# Refining a minibinder against a MerR family regulator

A proline sits at the start of a helix, flanked by an aspartate and a tyrosine, in the binding site on a MerR family transcriptional regulator from Dehalococcoides mccartyi. This protein is the target for an 88-residue helical minibinder.

Target sequence: MSSEKTGEQEKTRGPNNFTMAIAVKLTGVDPYRIRKYEEGGLLTPERTEGHQRLFSEKDIEIIKQAAKLEDEGINVEGIKAILAMRRGERK

Starting binder sequence: EGSKSLKKFIRQLIRVVRNAKGKSVKELRREFNDLLANFSKTAPEKFFEVLDKIMDVIEDFFDKIENGDGGDAYEELEEKLEELLEEQ

This is the structural model for those sequences.
């Protein structure tokens, strides 16, 4: 799927314009868990000049799925593999 | 006046700090993050700038106590939360 990012979209809405507070609201997942997923390589949000995270809609979806799998007892490594399979990167 | 729920939330966070004696870092993290997630779920977007500030000061707090620089961290967090409360 080819999606075209434009400077206009980033300036007005931005594909990575969700702060941590918005990400927490949209996912119901607390900031510590979200940071753990980032540190584990599940997502790579952009950072502002003040070093605050900016999440995309794709990041929000990853957080939701990761949290559900973690609640089921699956560690970050396993979550990463499962999410890759869901995206069709592995069988 | 429209920020009564935000003020109540910040007072809840302050209570967690004031009652932190004897609690483990893991216990404190769970209490703060549960309150943050629950409030953020229903909070209007006008509160999110303050919520981001609150999340930043709590993150800084945990970085300090987990890195062994926690001498004044509890008092500092309480003071920062009280300042944010007064601004609302």
């Amino acid at each position: 799927m080819s999606s075209e990012k434009t400077g206009e979209q980033e300036k007005t809405r931005g594909p990575n314009n969700f702060t941590m507070a918005i990400a927490v609201k949209l996912t119901g997942v607390d900031p510590y868990r979200i940071r753990k997923y980032e540190e584990g390589g599940l997502l790579t949000p952009e950072r502002t000049e003040g070093h605050q995270r900016l999440f995309s809609e794709k990041d929000i979806e990853i957080i939701k799925q990761a949290a559900k799998l973690e609640d089921e007892g699956i560690n970050v490594e396993g979550i990463k593999a499962i999410l890759a399979m869901r995206r069709g990167e592995r069988k | 006046e429209g920020s009564k729920s935000l003020k109540k939330f910040i007072r809840q966070l302050i209570r967690v700090v004031r009652n932190a004696k004897g609690k483990s870092v893991k216990e404190l993290r769970r209490e703060f993050n549960d309150l943050l997630a629950n409030f953020s779920k229903t909070a209007p977007e006008k509160f999110f700038e303050v919520l981001d500030k609150i999340m930043d000061v709590i993150e800084d707090f945990f970085d300090k106590i987990e890195n062994g620089d926690g001498g004044d961290a509890y008092e500092e967090l309480e003071e920062k939360l009280e300042e944010l409360l007064e601004e609302q």

All structures and outcomes here are computed predictions, and none has been tested in the laboratory.

In the starting design, binder helix 2 lies across the target's Val24, Asp30, Pro31 and Tyr32. Helix 3 covers the target's Met20, Ala21 and Ile22 and makes polar contacts with its Thr19, Arg35, Gln52 and Arg53. Each candidate is made from, and compared with, the current lead, the best design so far.

## N33Q+F48L

With N33Q+F48L, the binder is predicted to bind much more weakly. Gln33 in helix 2 still touches the target's Asp30 and adds a hydrogen bond to it. In helix 3, Phe48 rests against the target's Ala21, Ile22 and Lys25, while the smaller leucine misses Ile22. The lost packing may matter, but either mutation could be responsible.

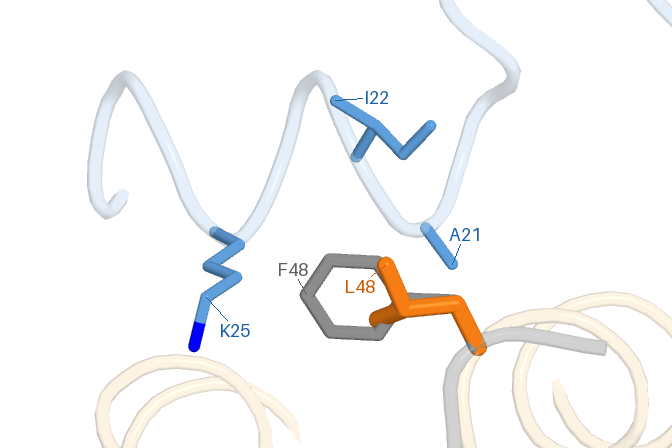
F48L beside target Ala21, Ile22 and Lys25, with the old side chain in gray, the new one in orange and target residues in blue. Each close-up shows one of several predicted models, with close polar atoms joined by dashes; the discussion ignores those that don't recur across predictions.

## K41W+D52E

The K41W+D52E candidate comes out behind in the prediction. Lys41 only grazes the target's Lys25, whereas tryptophan covers its Val24, Gly28, Val29 and Asp30. The binder's Asp52 hydrogen-bonds to target Thr19 and the Ala21 backbone, but the longer glutamate pairs with target Arg35 and Arg53 instead. The binder shifts, and the new contacts apparently fail to repay those it gives up.

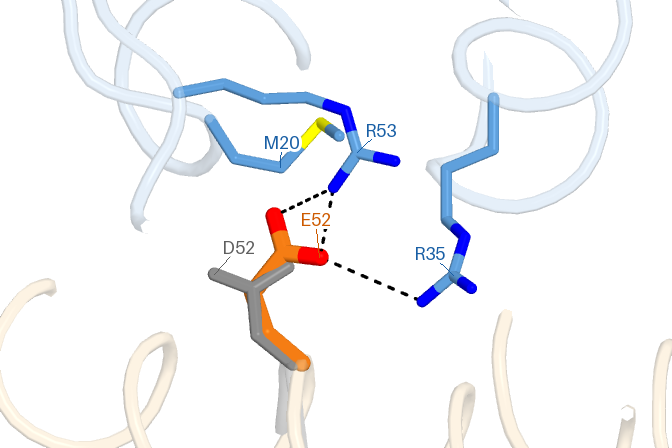
D52E with target Met20, Arg35 and Arg53, the old binder superimposed on the new pose.

## S40A+M55V

S40A+M55V is expected to give a much weaker binder, with no reliable placement on the target. In the current lead, Ser40 touches the target's Val24, and Met55 reaches a nonpolar patch of Met20, Ala21, Val24 and Pro31. A short, branched valine probably cannot span that patch, although the serine mutation may contribute too.

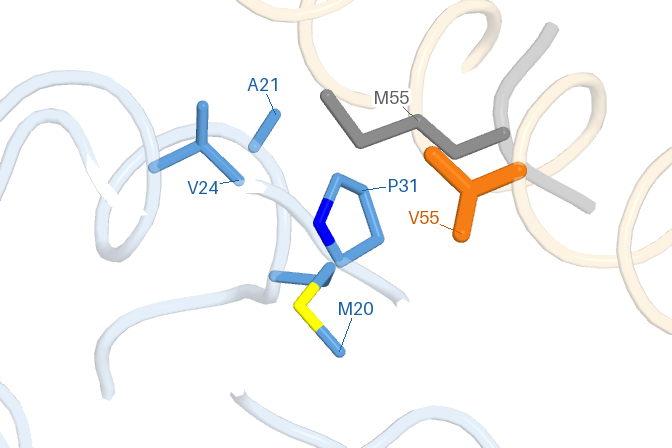
M55V with target Met20, Ala21, Val24 and Pro31.

## K41E

K41E alone falls far behind in the prediction, and the binding arrangement becomes uncertain. The faint contact between Lys41 and the target's Lys25 hardly explains so large an effect. One possibility is that the new negative charge is repelled by the target's nearby Asp30.

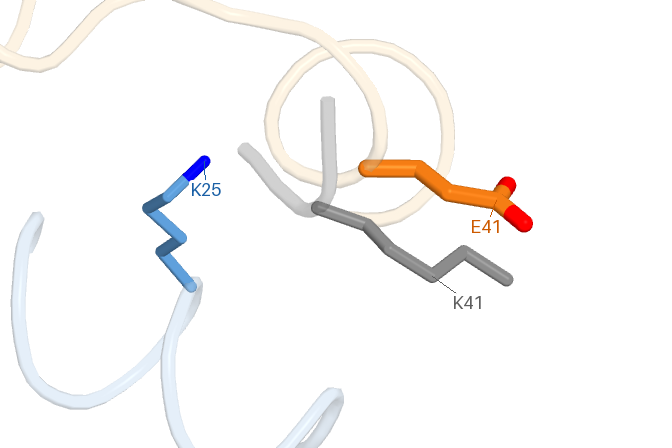
K41E near target Lys25, the variant superimposed on the earlier design's pose.

## R29V+L51S

Much weaker binding is predicted for R29V+L51S, which finds no dependable position on the target. In the current lead, Arg29 lies against the target's Tyr32, and Leu51 just brushes its Ala21. Valine may be too short to cover the tyrosine, and serine removes nonpolar bulk from helix 3, but the two effects cannot be separated.

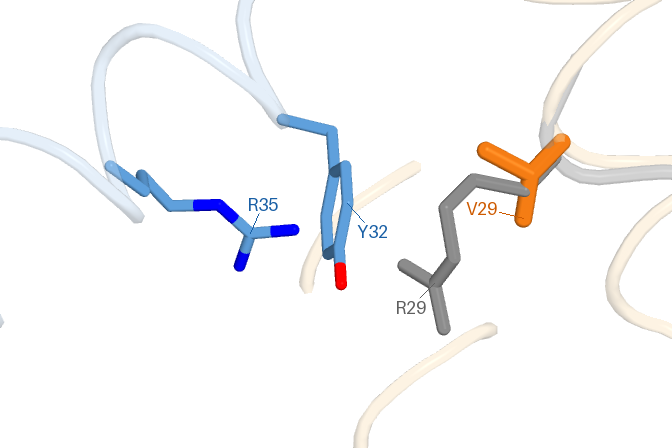
R29V with target Tyr32 and Arg35, the variant overlaid on the earlier design's pose.

## E83A

The E83A candidate comes out about level in the prediction. Neither glutamate nor alanine at this helix 4 position makes lasting contact with the target, which fits the lack of change. The mutation is not kept.

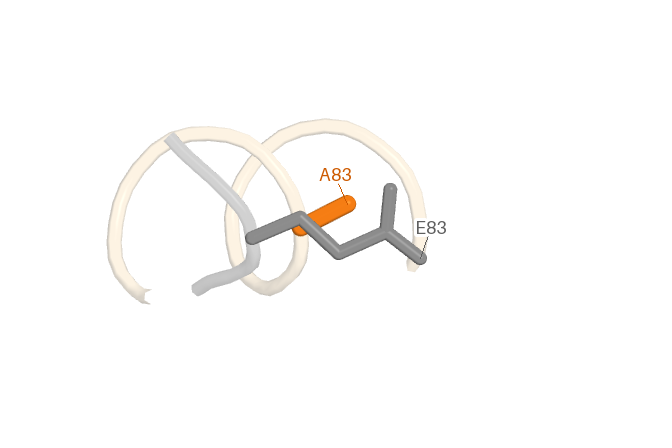
E83A, with no target residue near enough to show.

## A43L

A43L yields a candidate predicted to bind more weakly. Ala43, in the loop between helices 2 and 3, hydrogen-bonds through its backbone to the target's Lys25, while leucine holds no steady contact. Elsewhere, binder Glu45 gains a salt bridge to that lysine and Leu51 settles against target Ala21. A larger side chain may disturb the loop, so even a backbone contact can depend on the residue chosen.

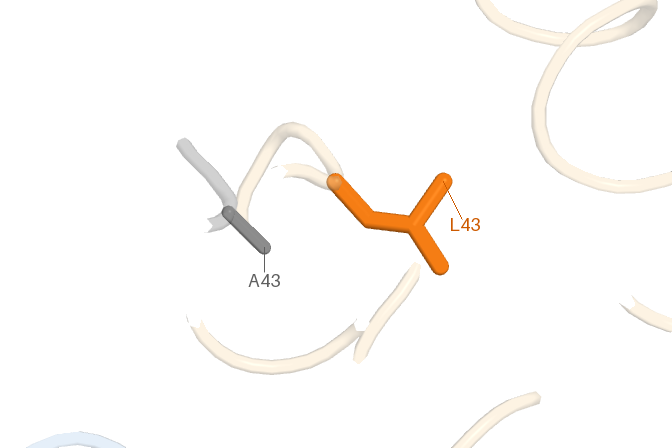
A43L, with no target residue within drawing range.

## D56H

With D56H, the design is expected to be a weaker binder. Asp56 in helix 3 hydrogen-bonds to Gln52 on a target strand, whereas histidine finds no regular partner. The likely cost is giving up a contact and putting nothing in its place.

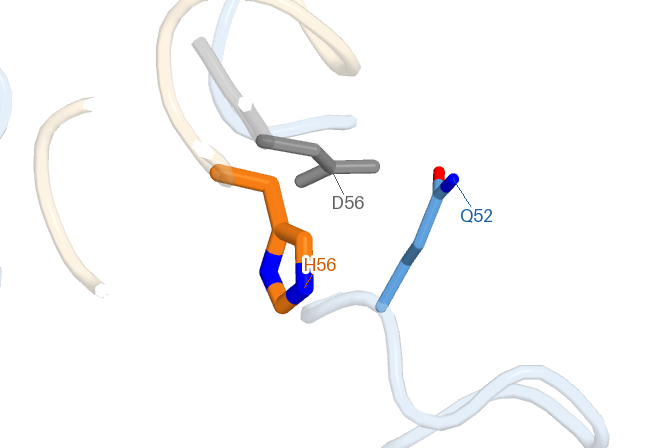
D56H beside target Gln52.

## L36F

The prediction puts L36F behind the current lead. Leu36 fits against the ring of the target's Pro31, but phenylalanine meets its Tyr32 instead, with the binder docked differently. This suggests that the space over the proline suits leucine better than a broad aromatic ring.

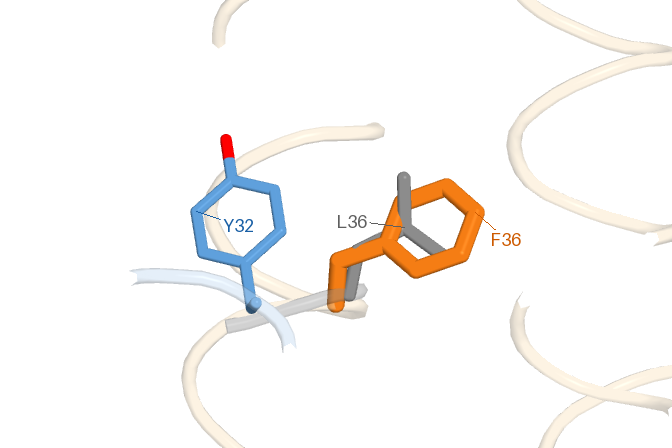
L36F with target Tyr32, the old binder overlaid on the new pose.

## R29E+N33M

R29E+N33M is predicted to bind far more weakly. Position 29 leaves the target's Tyr32 for a salt bridge with its Arg35, which also brings the new glutamate near the like-charged target Glu39. Position 33 moves from target Asp30 to Tyr32 and Arg35. The binder shifts, gaining some contacts but losing others, including that of its Leu36 with target Pro31. A new salt bridge may be a poor trade when it comes with repulsion and displaced packing.

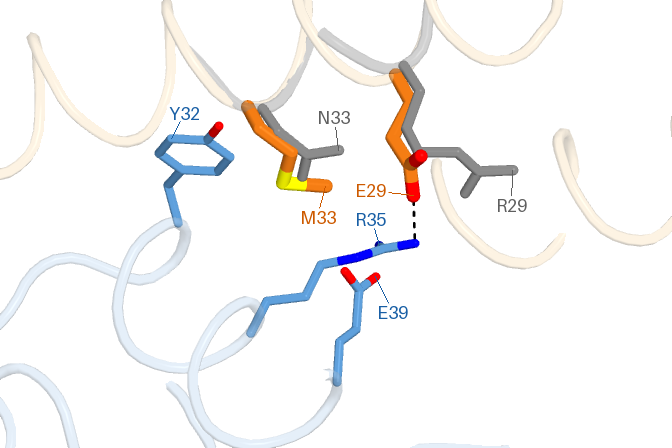
R29E+N33M with target Tyr32, Arg35 and Glu39, the old binder superimposed on the new pose.

## A37R+D56L

A37R+D56L is predicted to bind much more tightly and replaces the starting design as the current lead. Ala37 touches the target's Asp30, while the longer arginine reaches Gly28 in the same loop. Leu56 exchanges the hydrogen bond to target Gln52 for packing against it, and binder Leu51 now rests on target Ala21.

Both new side chains offer more surface to bury, and leucine favors a helix more than aspartate does. Either effect could help, and neither mutation can be credited alone.

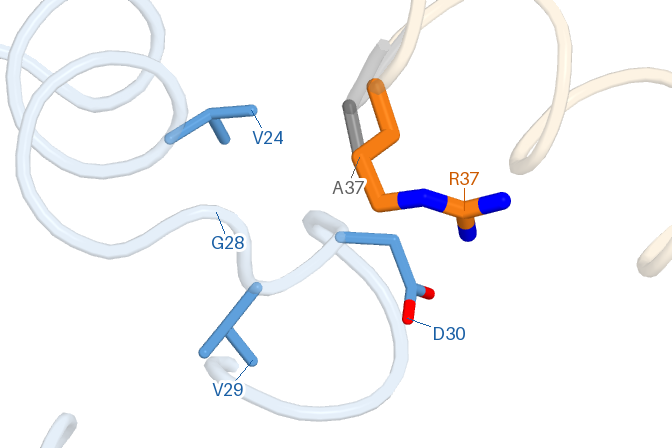
A37R with target Val24, Gly28, Val29 and Asp30.

## L36D+L51I

The L36D+L51I candidate lands far behind in the prediction, without a trustworthy docked structure. In the current lead, Leu36 covers target Pro31 and Leu51 meets target Ala21. Burying a charged aspartate against proline would probably be costly, though the different branching of isoleucine may also fit poorly.

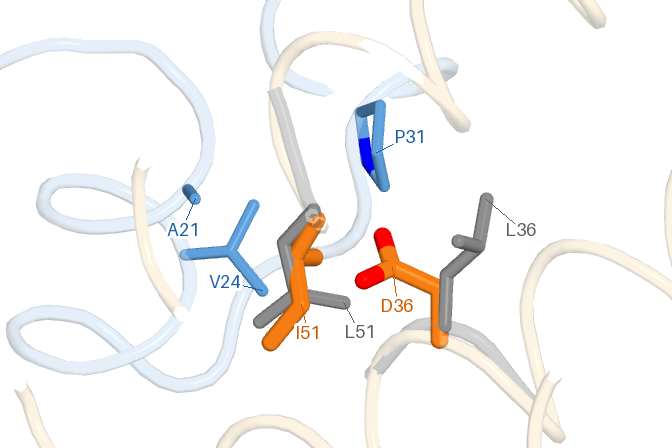
L36D+L51I with target Ala21, Val24 and Pro31, the variant placed on the earlier design's pose.

## E59H

A far weaker binder is expected from E59H, and its placement is unresolved. Glu59 in helix 3 forms salt bridges with the target's Arg35 and Arg53. Histidine is shorter and mostly neutral, so the result likely reflects the loss of a negative charge facing these arginines.

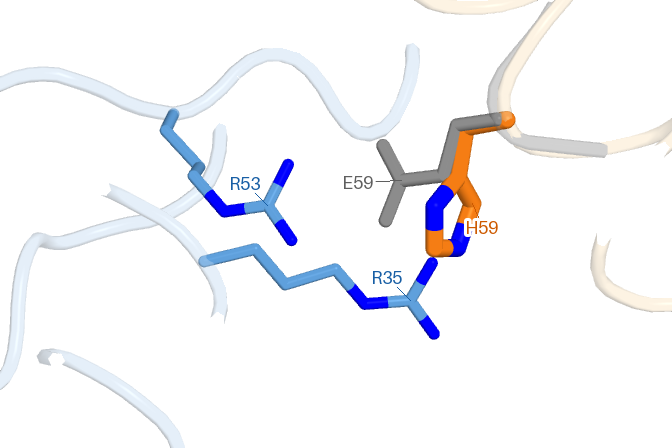
E59H with target Arg35 and Arg53, the variant overlaid on the earlier design's pose.

## N33A

N33A comes out far behind in the prediction. Asn33 sits against the target's Asp30, whereas Ala33 meets the target's Met85 in a different docking arrangement. That contact is best read as a sign that the binder has moved, suggesting that asparagine helps hold helix 2 in position.

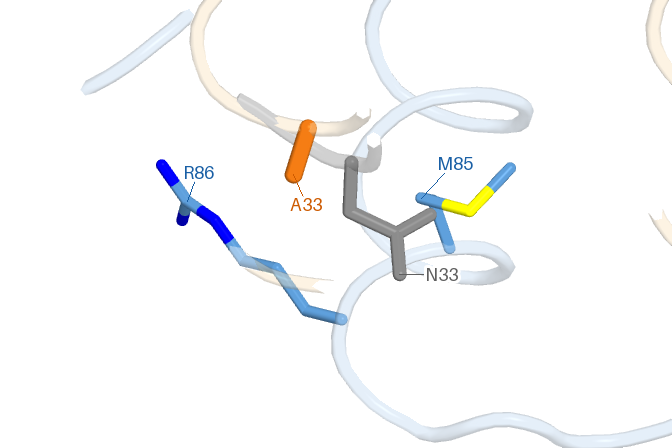
N33A with target Met85 and Arg86, the old binder placed on the new pose.

## N33H

With N33H, predicted binding is much weaker. Histidine still touches the target's Asp30, but binder Ser40 loses its contact with target Val24, and Ala43 loses its backbone hydrogen bond to target Lys25. The ring may fit less well than asparagine's compact amide, loosening contacts farther along the chain.

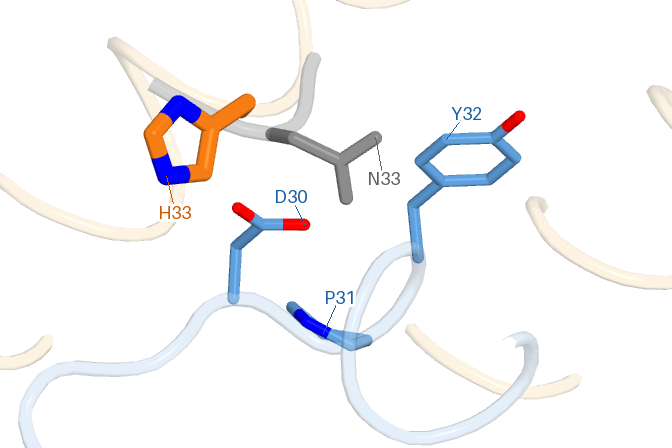
N33H with target Asp30, Pro31 and Tyr32.

## K41I

The K41I candidate is expected to be a stronger binder and becomes the current lead. Lysine skims the target's Lys25, and isoleucine makes similarly light contact with its Val24, Lys25 and Gly28. The clearer changes are nearby: binder Asn33 gains a hydrogen bond to the backbone of target Tyr32, and Arg37 adds packing against target Val24 and Asp30. A compact nonpolar residue here may let helix 2 settle more closely.

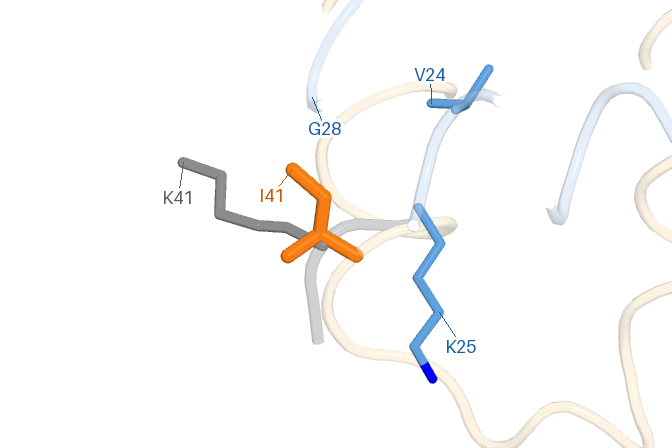
K41I with target Val24, Lys25 and Gly28.

## R37F+E79R

R37F+E79R is predicted to bind much more weakly. Phe37 touches the same target residues as Arg37, namely Val24, Gly28 and Asp30, while position 79 in helix 4 has no lasting target contact in either form. The contacts do not explain the result. Losing a positive charge near Asp30 could matter, as could the charge reversal in helix 4.

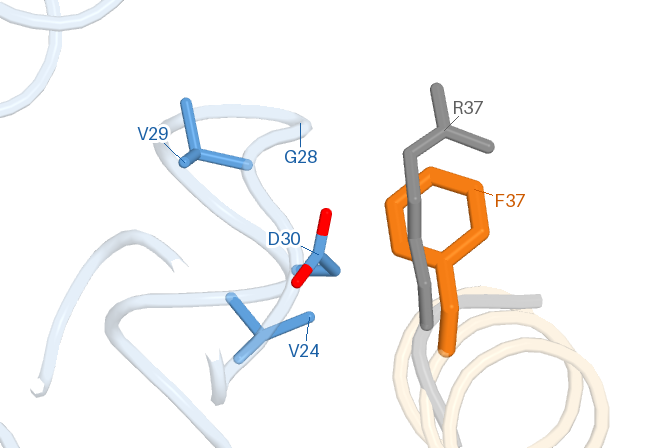
R37F with target Val24, Gly28, Val29 and Asp30.

## The final design

The best design carries A37R+K41I+D56L. It is predicted to bind much more tightly than the starting design, and its interface is modelled with confidence.

Final binder sequence: EGSKSLKKFIRQLIRVVRNAKGKSVKELRREFNDLLRNFSITAPEKFFEVLDKIMLVIEDFFDKIENGDGGDAYEELEEKLEELLEEQ

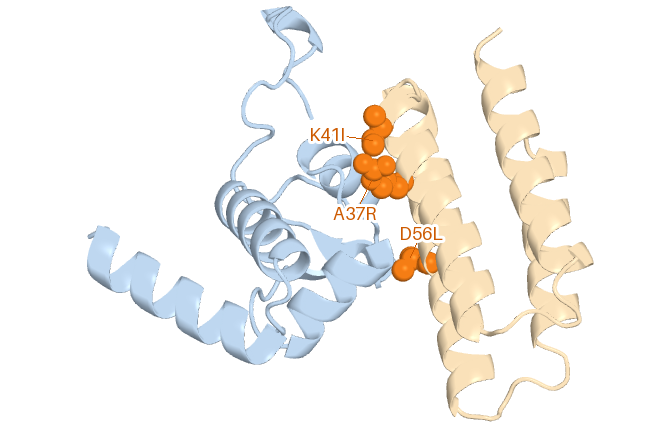
The whole final complex, with the target in pale blue, the binder in pale orange and side chains that differ from the start as orange spheres.

## What this target wants from a binder

On binder helix 3, the predictions favor nonpolar packing supported by well-placed acids. Phe48, Leu51 and Met55 cover the patch around target Ala21. Asp52 hydrogen-bonds to target Thr19 and the backbone of Met20 and Ala21, while Glu59 pairs with target Arg35 and Arg53. The evidence is clearest for Glu59, since the others change only in double mutations. Facing target Gln52, leucine at binder position 56 is favored in combination with Arg37.

On helix 2, the predictions favor a small amide at position 33, beside target Asp30 and Tyr32, and leucine at 36, over target Pro31. Long arginines at 29 and 37 lie against the target's Tyr32 and its Gly28 to Asp30 loop, respectively, and a small serine at 40 meets its Val24. At binder position 41, nonpolar isoleucine fares better than lysine.

The predictions disfavor an acid at binder position 41, an aromatic ring at 36, alanine or histidine at 33, leucine at 43 and histidine at 56 or 59. Candidates that move the binder off its original placement all come out behind, even when they gain salt bridges or new packing.